Side-chain replacements in an antibody Fv against peroxisomal protein 2

Target, peroxisomal protein 2 of Schizosaccharomyces pombe: MTHNTMLQRFNGLLEPTHLYIVSVVAYSACNRPDKISGIAKEAMEHVGPSIYPKLREALVKSSPLVGFPRTINSLREMTTNIPPPFPDEFARAADADIDTGKRGKIYFEKTYGKVTQRVLRSMQSSSLDLANIALDYAYGKVLSFNEVVSPLETSLMIIAALVPQDVNPQLRGHLKGALNHGATKEQVMSARNIALEISKECGIQFKGDIETL

Starting antibody Fv: VH: EVQLVQSGAEVKKPGSSVKVSCKASGYRFSQYAISWVRQAPGQGLEWMGVIIPIGGAANYAQKFQGRVTITADESTSTAYMELSSLRSEDTAVYYCARDLGWGYDYFDYWGQGTLVTVSS VL: NFMLTQPHSVSESPGKTVTISCTRSSGSIADNYVQWYQQRPGSAPTTVIYGDNQRPSGVPDRFSGSIDSSSNSASLTISGLKTEDEADYYCQSYDTSNHEQVFGGGTKLTVL

Computed backbone of the complex, before any changes:
Amino acid sequence: MTHNTMLQRFNGLLEPTHLYIVSVVAYSACNRPDKISGIAKEAMEHVGPSIYPKLREALVKSSPLVGFPRTINSLREMTTNIPPPFPDEFARAADADIDTGKRGKIYFEKTYGKVTQRVLRSMQSSSLDLANIALDYAYGKVLSFNEVVSPLETSLMIIAALVPQDVNPQLRGHLKGALNHGATKEQVMSARNIALEISKECGIQFKGDIETL
Amino acid sequence: EVQLVQSGAEVKKPGSSVKVSCKASGYRFSQYAISWVRQAPGQGLEWMGVIIPIGGAANYAQKFQGRVTITADESTSTAYMELSSLRSEDTAVYYCARDLGWGYDYFDYWGQGTLVTVSS
Amino acid sequence: NFMLTQPHSVSESPGKTVTISCTRSSGSIADNYVQWYQQRPGSAPTTVIYGDNQRPSGVPDRFSGSIDSSSNSASLTISGLKTEDEADYYCQSYDTSNHEQVFGGGTKLTVL
């Protein structure tokens, strides 16, 4: 069945704002920046211009997961084809006055709960530097900033970024972590399923089944 | 679909060794650990150890330390459990199970089991 | 080194509710996630609860798990019992100090 809009295609699976966040990040992770502007246009028409900064921040937040090259191209497609309705600003300007490392650790601990220390030790056993970069950069500066894209929305975005990459160990932690950040089982599974359908559309080849709750 | 297919039943004499295989399919073998769990007739489940295929790290229950060796061959997606110095008490069904690892201690898929009988 | 103690057997009538306990002997039950497995005769175990209280896809919502820190125990509760629920049930949790997985002794559930 062919659908004209993302909202029609995935009707009732997520509220519109969550659907658009998941969709732009999934396509970005699939290296399909050409899909981003159409989704952003639909989002502004359905939700209003206030969603534009949310979509931009969701793409920025996806960068530790998707990588800078794909994120840069996705943001360029969106901003070139859809004039931003508001001036851009440094969303994290106030972070200069806070301990983002501590914020990141708290966020990491909320995400992983009881398994926090075992996940941390596993990263450290491979590389102390990577573990520190994950905590200080990915969690501290990027993921734990939640003034534009909430912790729940961030968790759905992370799922959308990870599904196309076929990385079940990391996806597993974030499916469960989304529950810890207030997502329902239905929201988590919807985000995962939407990202999976987008991945299949984009020709992503999976070795086996993608993790579920 | 995830499958764990184990080698067939074995009859062994006391003092010998047994090596049970567990061939995985339907997923990226390196993304999950494989645990080994045994069950003596009429008894409960007993964890023996785990292998994490990336890096080949294995960890064993204290009870089996020194007698058990768990290995993995990523190229064939196969895990192995070898138990040496067999005794009649080692008569059991031996299961491999896909272990989510990373602290999520959940065995989501199990092999069909391999009966090892140790008798004189 | 801790043990997980389960009752040897429990029984209840169809349609009723049963609770199977899993008591940790030392340290806190809340330190690591508790899983529950169902095993029918001649079959490999299957998971009915993971992460203390989560159900895998396909497990009916009449299965539930809980943690009681005051009694240092986990519980598997099965409501609306059906004859097909007759099986052995095992709890399992991780021993952080010894880096081992620990299973409970198992509980035989009879549905009369």

Antibody residues are marked HC (heavy chain) or LC (light chain), and unmarked residues belong to the target. Numbering is sequential along each chain.

The site is mostly helical and rich in positive side chains, including Lys114, Arg118, Arg172 and Lys176. Val115 and Pro169 offer nonpolar surface, Asn168 offers hydrogen bonds, and Asp166 and Glu211 add negative charge. All structures and binding effects here are computed, so however reasonable they seem, none is a measurement. Each mutant is compared with the parent, the best design up to that point.

1. Q: LC Asn32, in CDR-L1, hydrogen-bonds to the target's Arg118. What does glutamate in place of LC Asn32 do?

A: Predicted affinity is about the same, and the parent stays. The glutamate forms a salt bridge with Arg118, and its backbone hydrogen-bonds to Lys114. The cost of drawing a charge out of water may cancel any advantage over the old hydrogen bond.

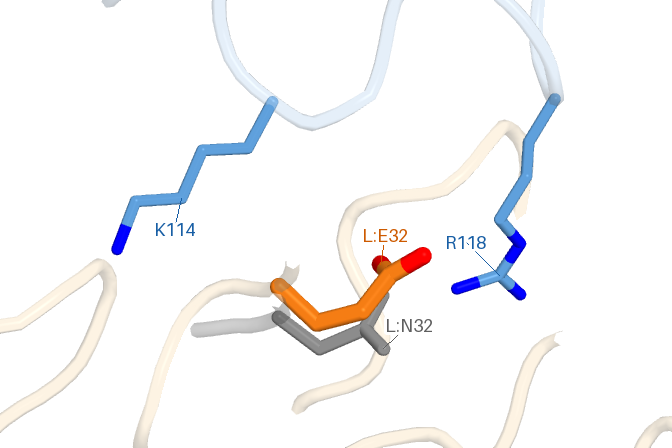
Glutamate (orange) in place of LC Asn32 (gray), with target Lys114 and Arg118 (blue). Each close-up shows one of several predicted models, with close polar atoms joined by dashes; the text goes by what most predictions agree on, which may be fewer bonds.

2. Q: LC Gly51, in CDR-L2, has no lasting contact with the target. What happens with glutamate in place of LC Gly51?

A: Predicted affinity rises, and this mutant becomes the parent. The glutamate lies against Lys176 and forms a salt bridge with it. The likely benefit is a charge pair at a position that previously has no side chain to offer.

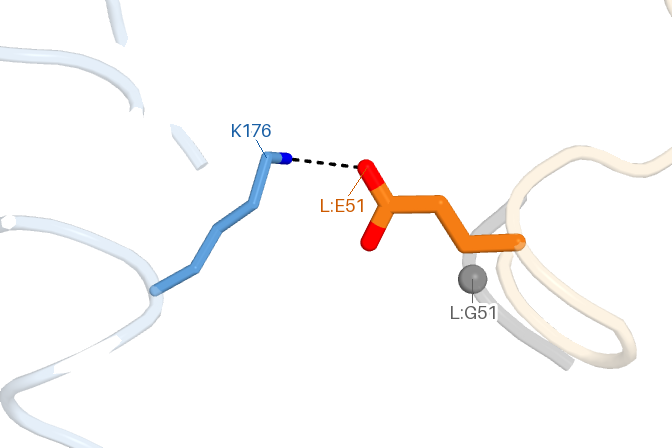
Glutamate in place of LC Gly51, with target Lys176.

3. Q: HC Tyr32, in CDR-H1, rests against Asn168 and Arg172 and hydrogen-bonds to them and to Glu211. How does isoleucine in place of HC Tyr32 fare?

A: Predicted affinity falls sharply, so the parent is kept. The mutant cannot be placed reliably on the target, leaving its contacts unknown. Isoleucine has neither the flat ring nor the hydroxyl, and probably cannot serve this polar patch.

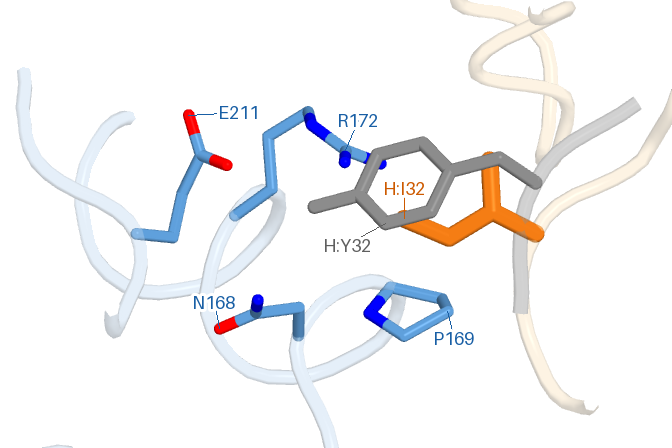
Isoleucine in place of HC Tyr32, with target Asn168, Pro169, Arg172 and Glu211.

4. Q: The framework residue LC Tyr50 only grazes Lys176 and Leu213. What follows from serine in place of LC Tyr50?

A: Predicted affinity falls, and the replacement is dropped. Serine makes no consistent target contact, and farther away HC Tyr32 loses its hold on Asn168. The LC ring may support the surrounding loops, which would make it useful despite its faint direct contact.

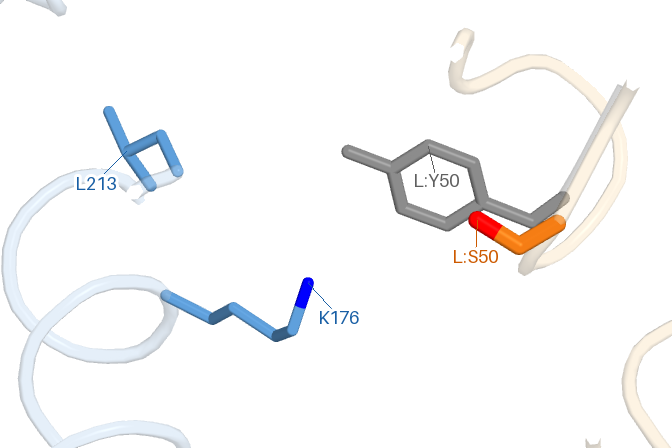
Serine in place of LC Tyr50, with target Lys176 and Leu213.

5. Q: LC Gln101, in CDR-L3, just reaches Arg118. What is the effect of tryptophan in place of LC Gln101?

A: The mutant rises in predicted affinity and is carried forward. Tryptophan packs against Arg118, and the antibody shifts on the target. HC Asp99 gains a salt bridge with Arg118 and HC Trp102 meets Met123, while some contact with Asp166 is lost. A broad ring suits arginine's flat charged group, though the gain may also come from the shift.

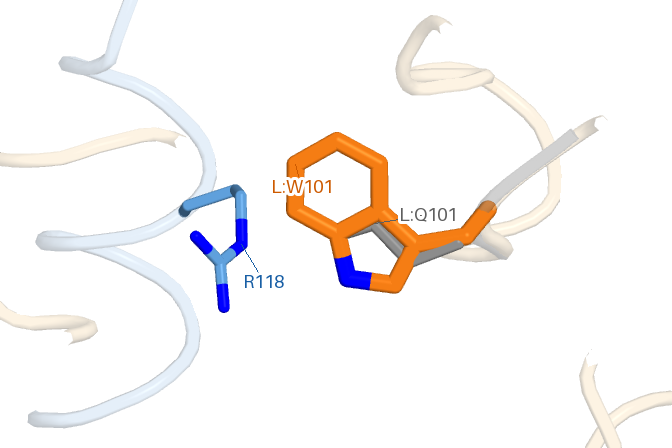
Tryptophan in place of LC Gln101, with target Arg118 and the old antibody overlaid on the new pose.

6. Q: HC Gln31, in CDR-H1, touches Asn168 and Pro169, hydrogen-bonds to Asn168, and bonds to Arg172 through its backbone. What about glutamate in place of HC Gln31?

A: There is little change in predicted affinity, and glutamine stays. Glutamate keeps these contacts but brings its charge close to Asp166. That repulsion may offset any attraction to the site's positive residues.

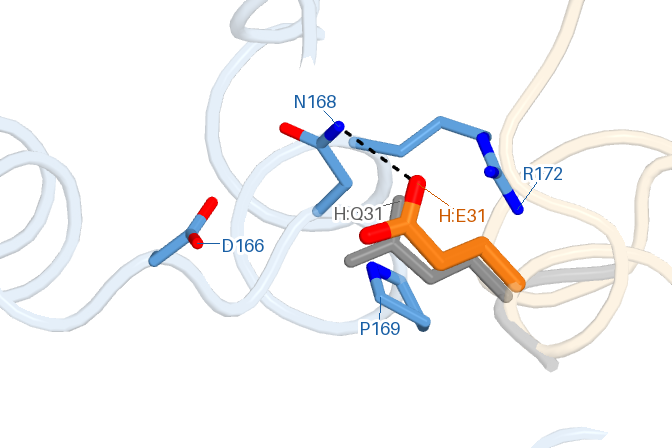
Glutamate in place of HC Gln31, with target Asp166, Asn168, Pro169 and Arg172.

7. Q: LC Glu51 forms a salt bridge with Lys176. How does serine in place of LC Glu51 compare?

A: With serine, predicted affinity falls, so the parent keeps glutamate. Serine still hydrogen-bonds to Lys176, but a neutral hydroxyl is probably a weaker partner for the lysine than a carboxylate.

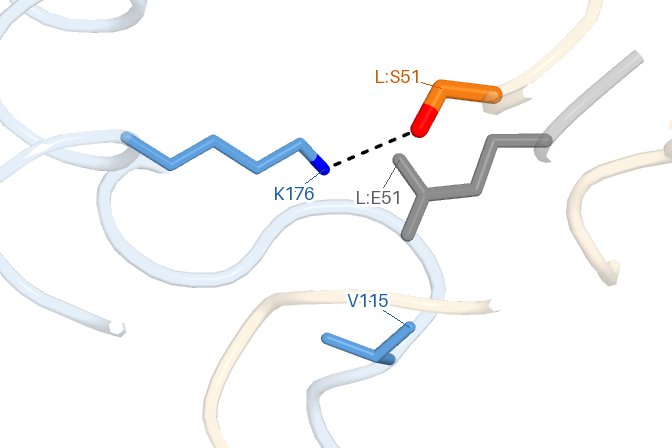
Serine in place of LC Glu51, with target Val115 and Lys176.

8. Q: HC Gln31 still contacts Asn168, Pro169 and, through its backbone, Arg172. What does aspartate in place of HC Gln31 do?

A: Predicted affinity rises, giving a new parent. Aspartate retains the contacts with Asn168 and Arg172 but no longer rests on Pro169. Unlike the longer glutamate, it shows no close approach to Asp166, so it may add negative charge with less repulsion. This is tentative, since no new contact explains the gain.

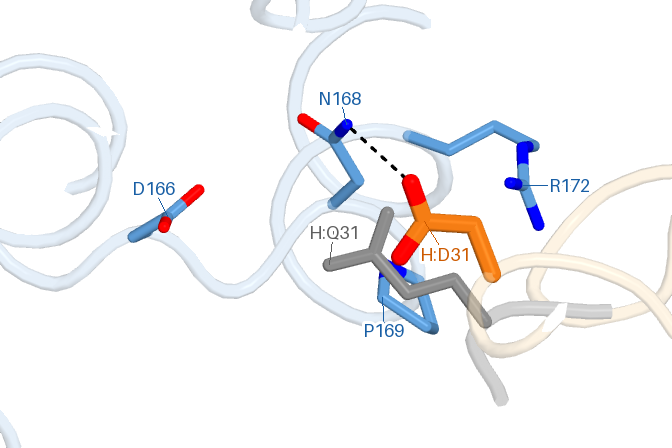
Aspartate in place of HC Gln31, with target Asp166, Asn168, Pro169 and Arg172.

9. Q: HC Leu100, in CDR-H3, hydrogen-bonds to Arg172 through its backbone. What happens with aspartate in place of HC Leu100?

A: The result is a fall in predicted affinity, and leucine is retained. The backbone bond survives, but aspartate forms no salt bridge with Arg172. Nearby contacts rearrange, with HC Trp102 and HC Gly103 losing backbone bonds to Gly173 and Lys176, respectively. An unpaired charge may unsettle the loop.

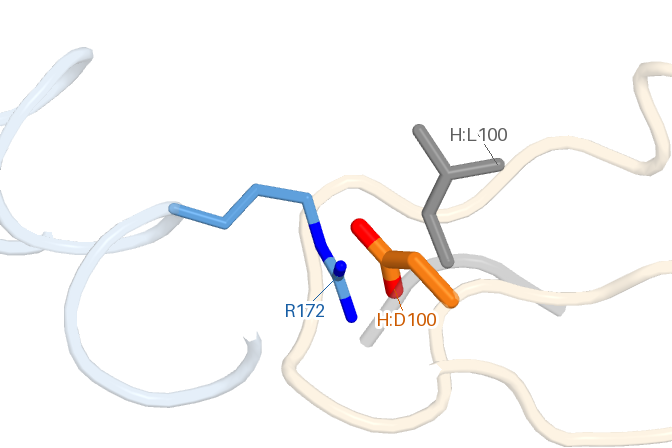
Aspartate in place of HC Leu100, with target Arg172.

10. Q: HC Gly101, in CDR-H3, makes only faint contact with Arg118 and Arg172. How does glutamine in place of HC Gly101 fare?

A: Predicted affinity holds roughly level, and the parent stands. Glutamine brushes the same arginines just as lightly, while neighboring HC Trp102 trades some contacts for others. There appears to be room for a side chain, but this one finds no firm partner.

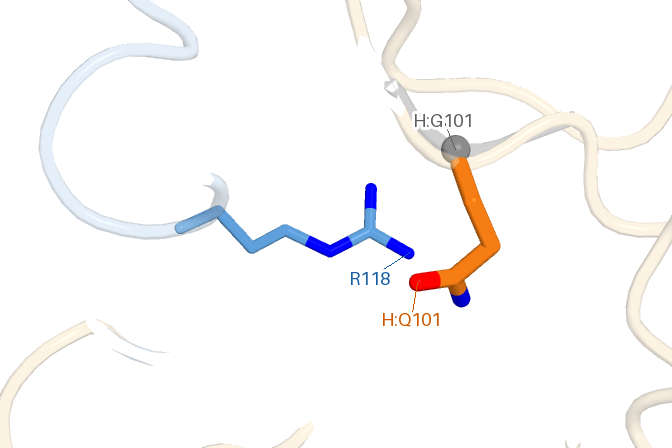
Glutamine in place of HC Gly101, with target Arg118.

11. Q: The same glycine still sits at the fringe of Arg118 and Arg172. What follows from tyrosine in place of HC Gly101?

A: Predicted affinity rises, and tyrosine joins the parent. Its ring lies against Pro169, while HC Leu100 gains packing with Arg172 and HC Trp102 hydrogen-bonds to Tyr112. Aromatic rings pair well with proline, which may explain why tyrosine helps where flexible glutamine does not.

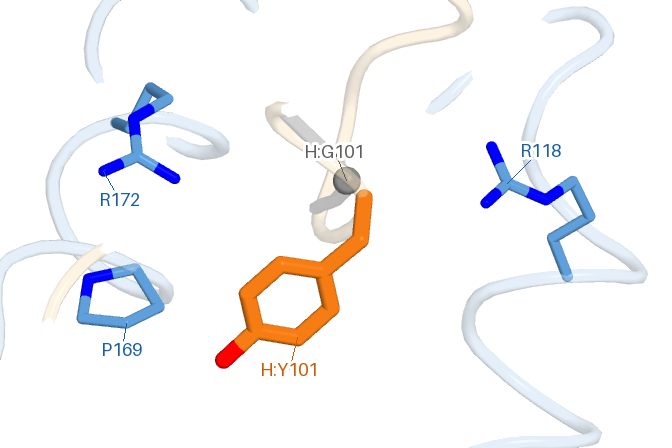
Tyrosine in place of HC Gly101, with target Arg118, Pro169 and Arg172.

12. Q: LC Glu51 remains paired with Lys176. What is the effect of tyrosine in place of LC Glu51?

A: Predicted affinity falls steeply, and glutamate stays. Tyrosine leans on Lys176 without a salt bridge. Elsewhere, HC Tyr32 loses its bond to Glu211 and HC Leu100 parts from Arg172. Like glycine and serine, tyrosine lacks the charge, and its bulk may also disturb the wider interface.

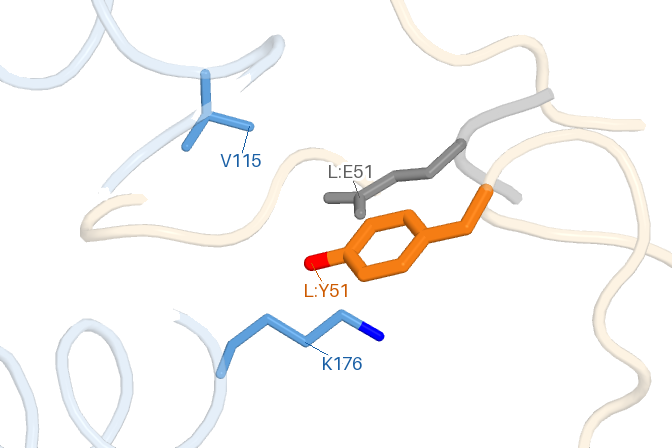
Tyrosine in place of LC Glu51, with target Val115 and Lys176.

13. Q: HC Trp102, in CDR-H3, hydrogen-bonds to Tyr112 and nestles among Val119, Ser122, Met123, Pro169 and Gln170. What about histidine in place of HC Trp102?

A: Predicted affinity hardly moves, and the parent is unchanged. Histidine keeps only the packing with Pro169 and Gln170. HC Tyr101 gains a backbone bond to Arg172 and HC Asp105 meets Val115. These may compensate, or tryptophan's extra contacts may be worth less than they appear.

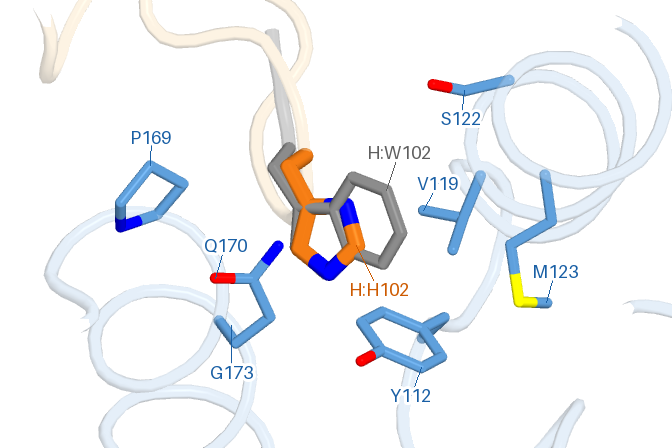
Histidine in place of HC Trp102, with target Tyr112, Val119, Ser122, Met123, Pro169 and Gln170.

14. Q: LC Ala30, in CDR-L1, makes a backbone hydrogen bond to Lys114. How does aspartate in place of LC Ala30 compare?

A: Mutant and parent have similar predicted affinity, so alanine remains. The backbone bond persists and no salt bridge forms. The side chain probably matters little because the main chain makes the contact.

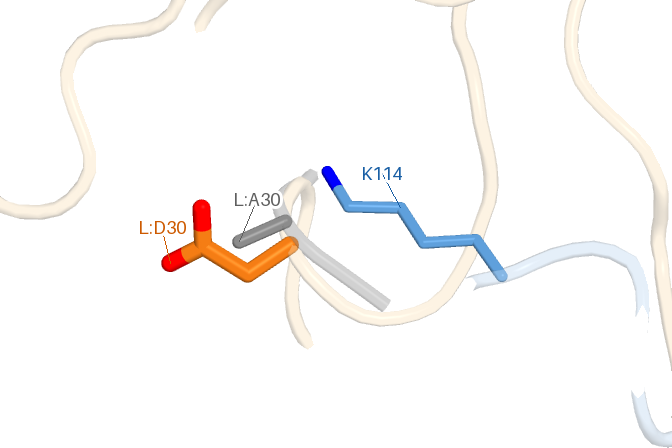
Aspartate in place of LC Ala30, with target Lys114.

The best design is mutant 11, which combines LC Glu51, LC Trp101, HC Asp31 and HC Tyr101. Its predicted affinity is far above that of the start, and its interface is modelled with confidence.

Its sequence: VH: EVQLVQSGAEVKKPGSSVKVSCKASGYRFSDYAISWVRQAPGQGLEWMGVIIPIGGAANYAQKFQGRVTITADESTSTAYMELSSLRSEDTAVYYCARDLYWGYDYFDYWGQGTLVTVSS VL: NFMLTQPHSVSESPGKTVTISCTRSSGSIADNYVQWYQQRPGSAPTTVIYEDNQRPSGVPDRFSGSIDSSSNSASLTISGLKTEDEADYYCQSYDTSNHEWVFGGGTKLTVL

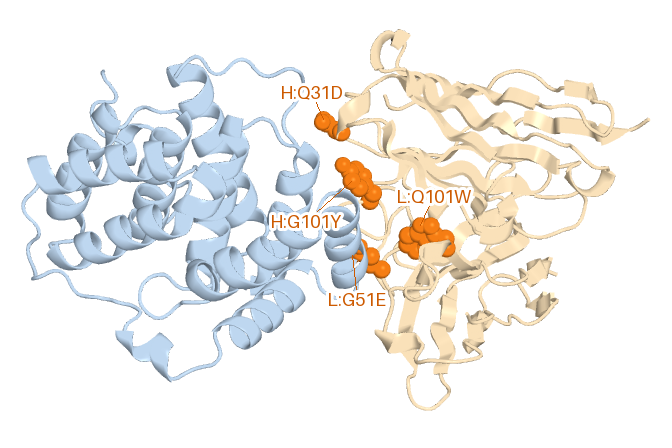
The final complex, with the target pale blue, the antibody pale orange and side chains that differ from the start as orange spheres.

For this target, the predictions favor precisely placed acidic side chains. LC position 51 prefers glutamate, paired with Lys176, over glycine, serine or tyrosine. HC position 31 prefers the short aspartate beside Asn168. In the final model, HC Asp99 and HC Asp105 also pair with Arg118, LC Asp52 with Lys114, and HC Arg28 with Asp166, though no mutant tests these positions.

The predictions also favor aromatic rings: LC Trp101 against Arg118, HC Tyr101 against Pro169, HC Tyr32 by Arg172 and Glu211, and LC Tyr50 as a likely support. At HC position 102, histidine serves about as well as tryptophan.

They argue against trading HC Tyr32 for isoleucine or LC Tyr50 for serine, and against adding negative charge indiscriminately. Predicted affinity falls with aspartate at HC position 100, and stays level with aspartate at LC position 30 or glutamate at LC position 32 or HC position 31.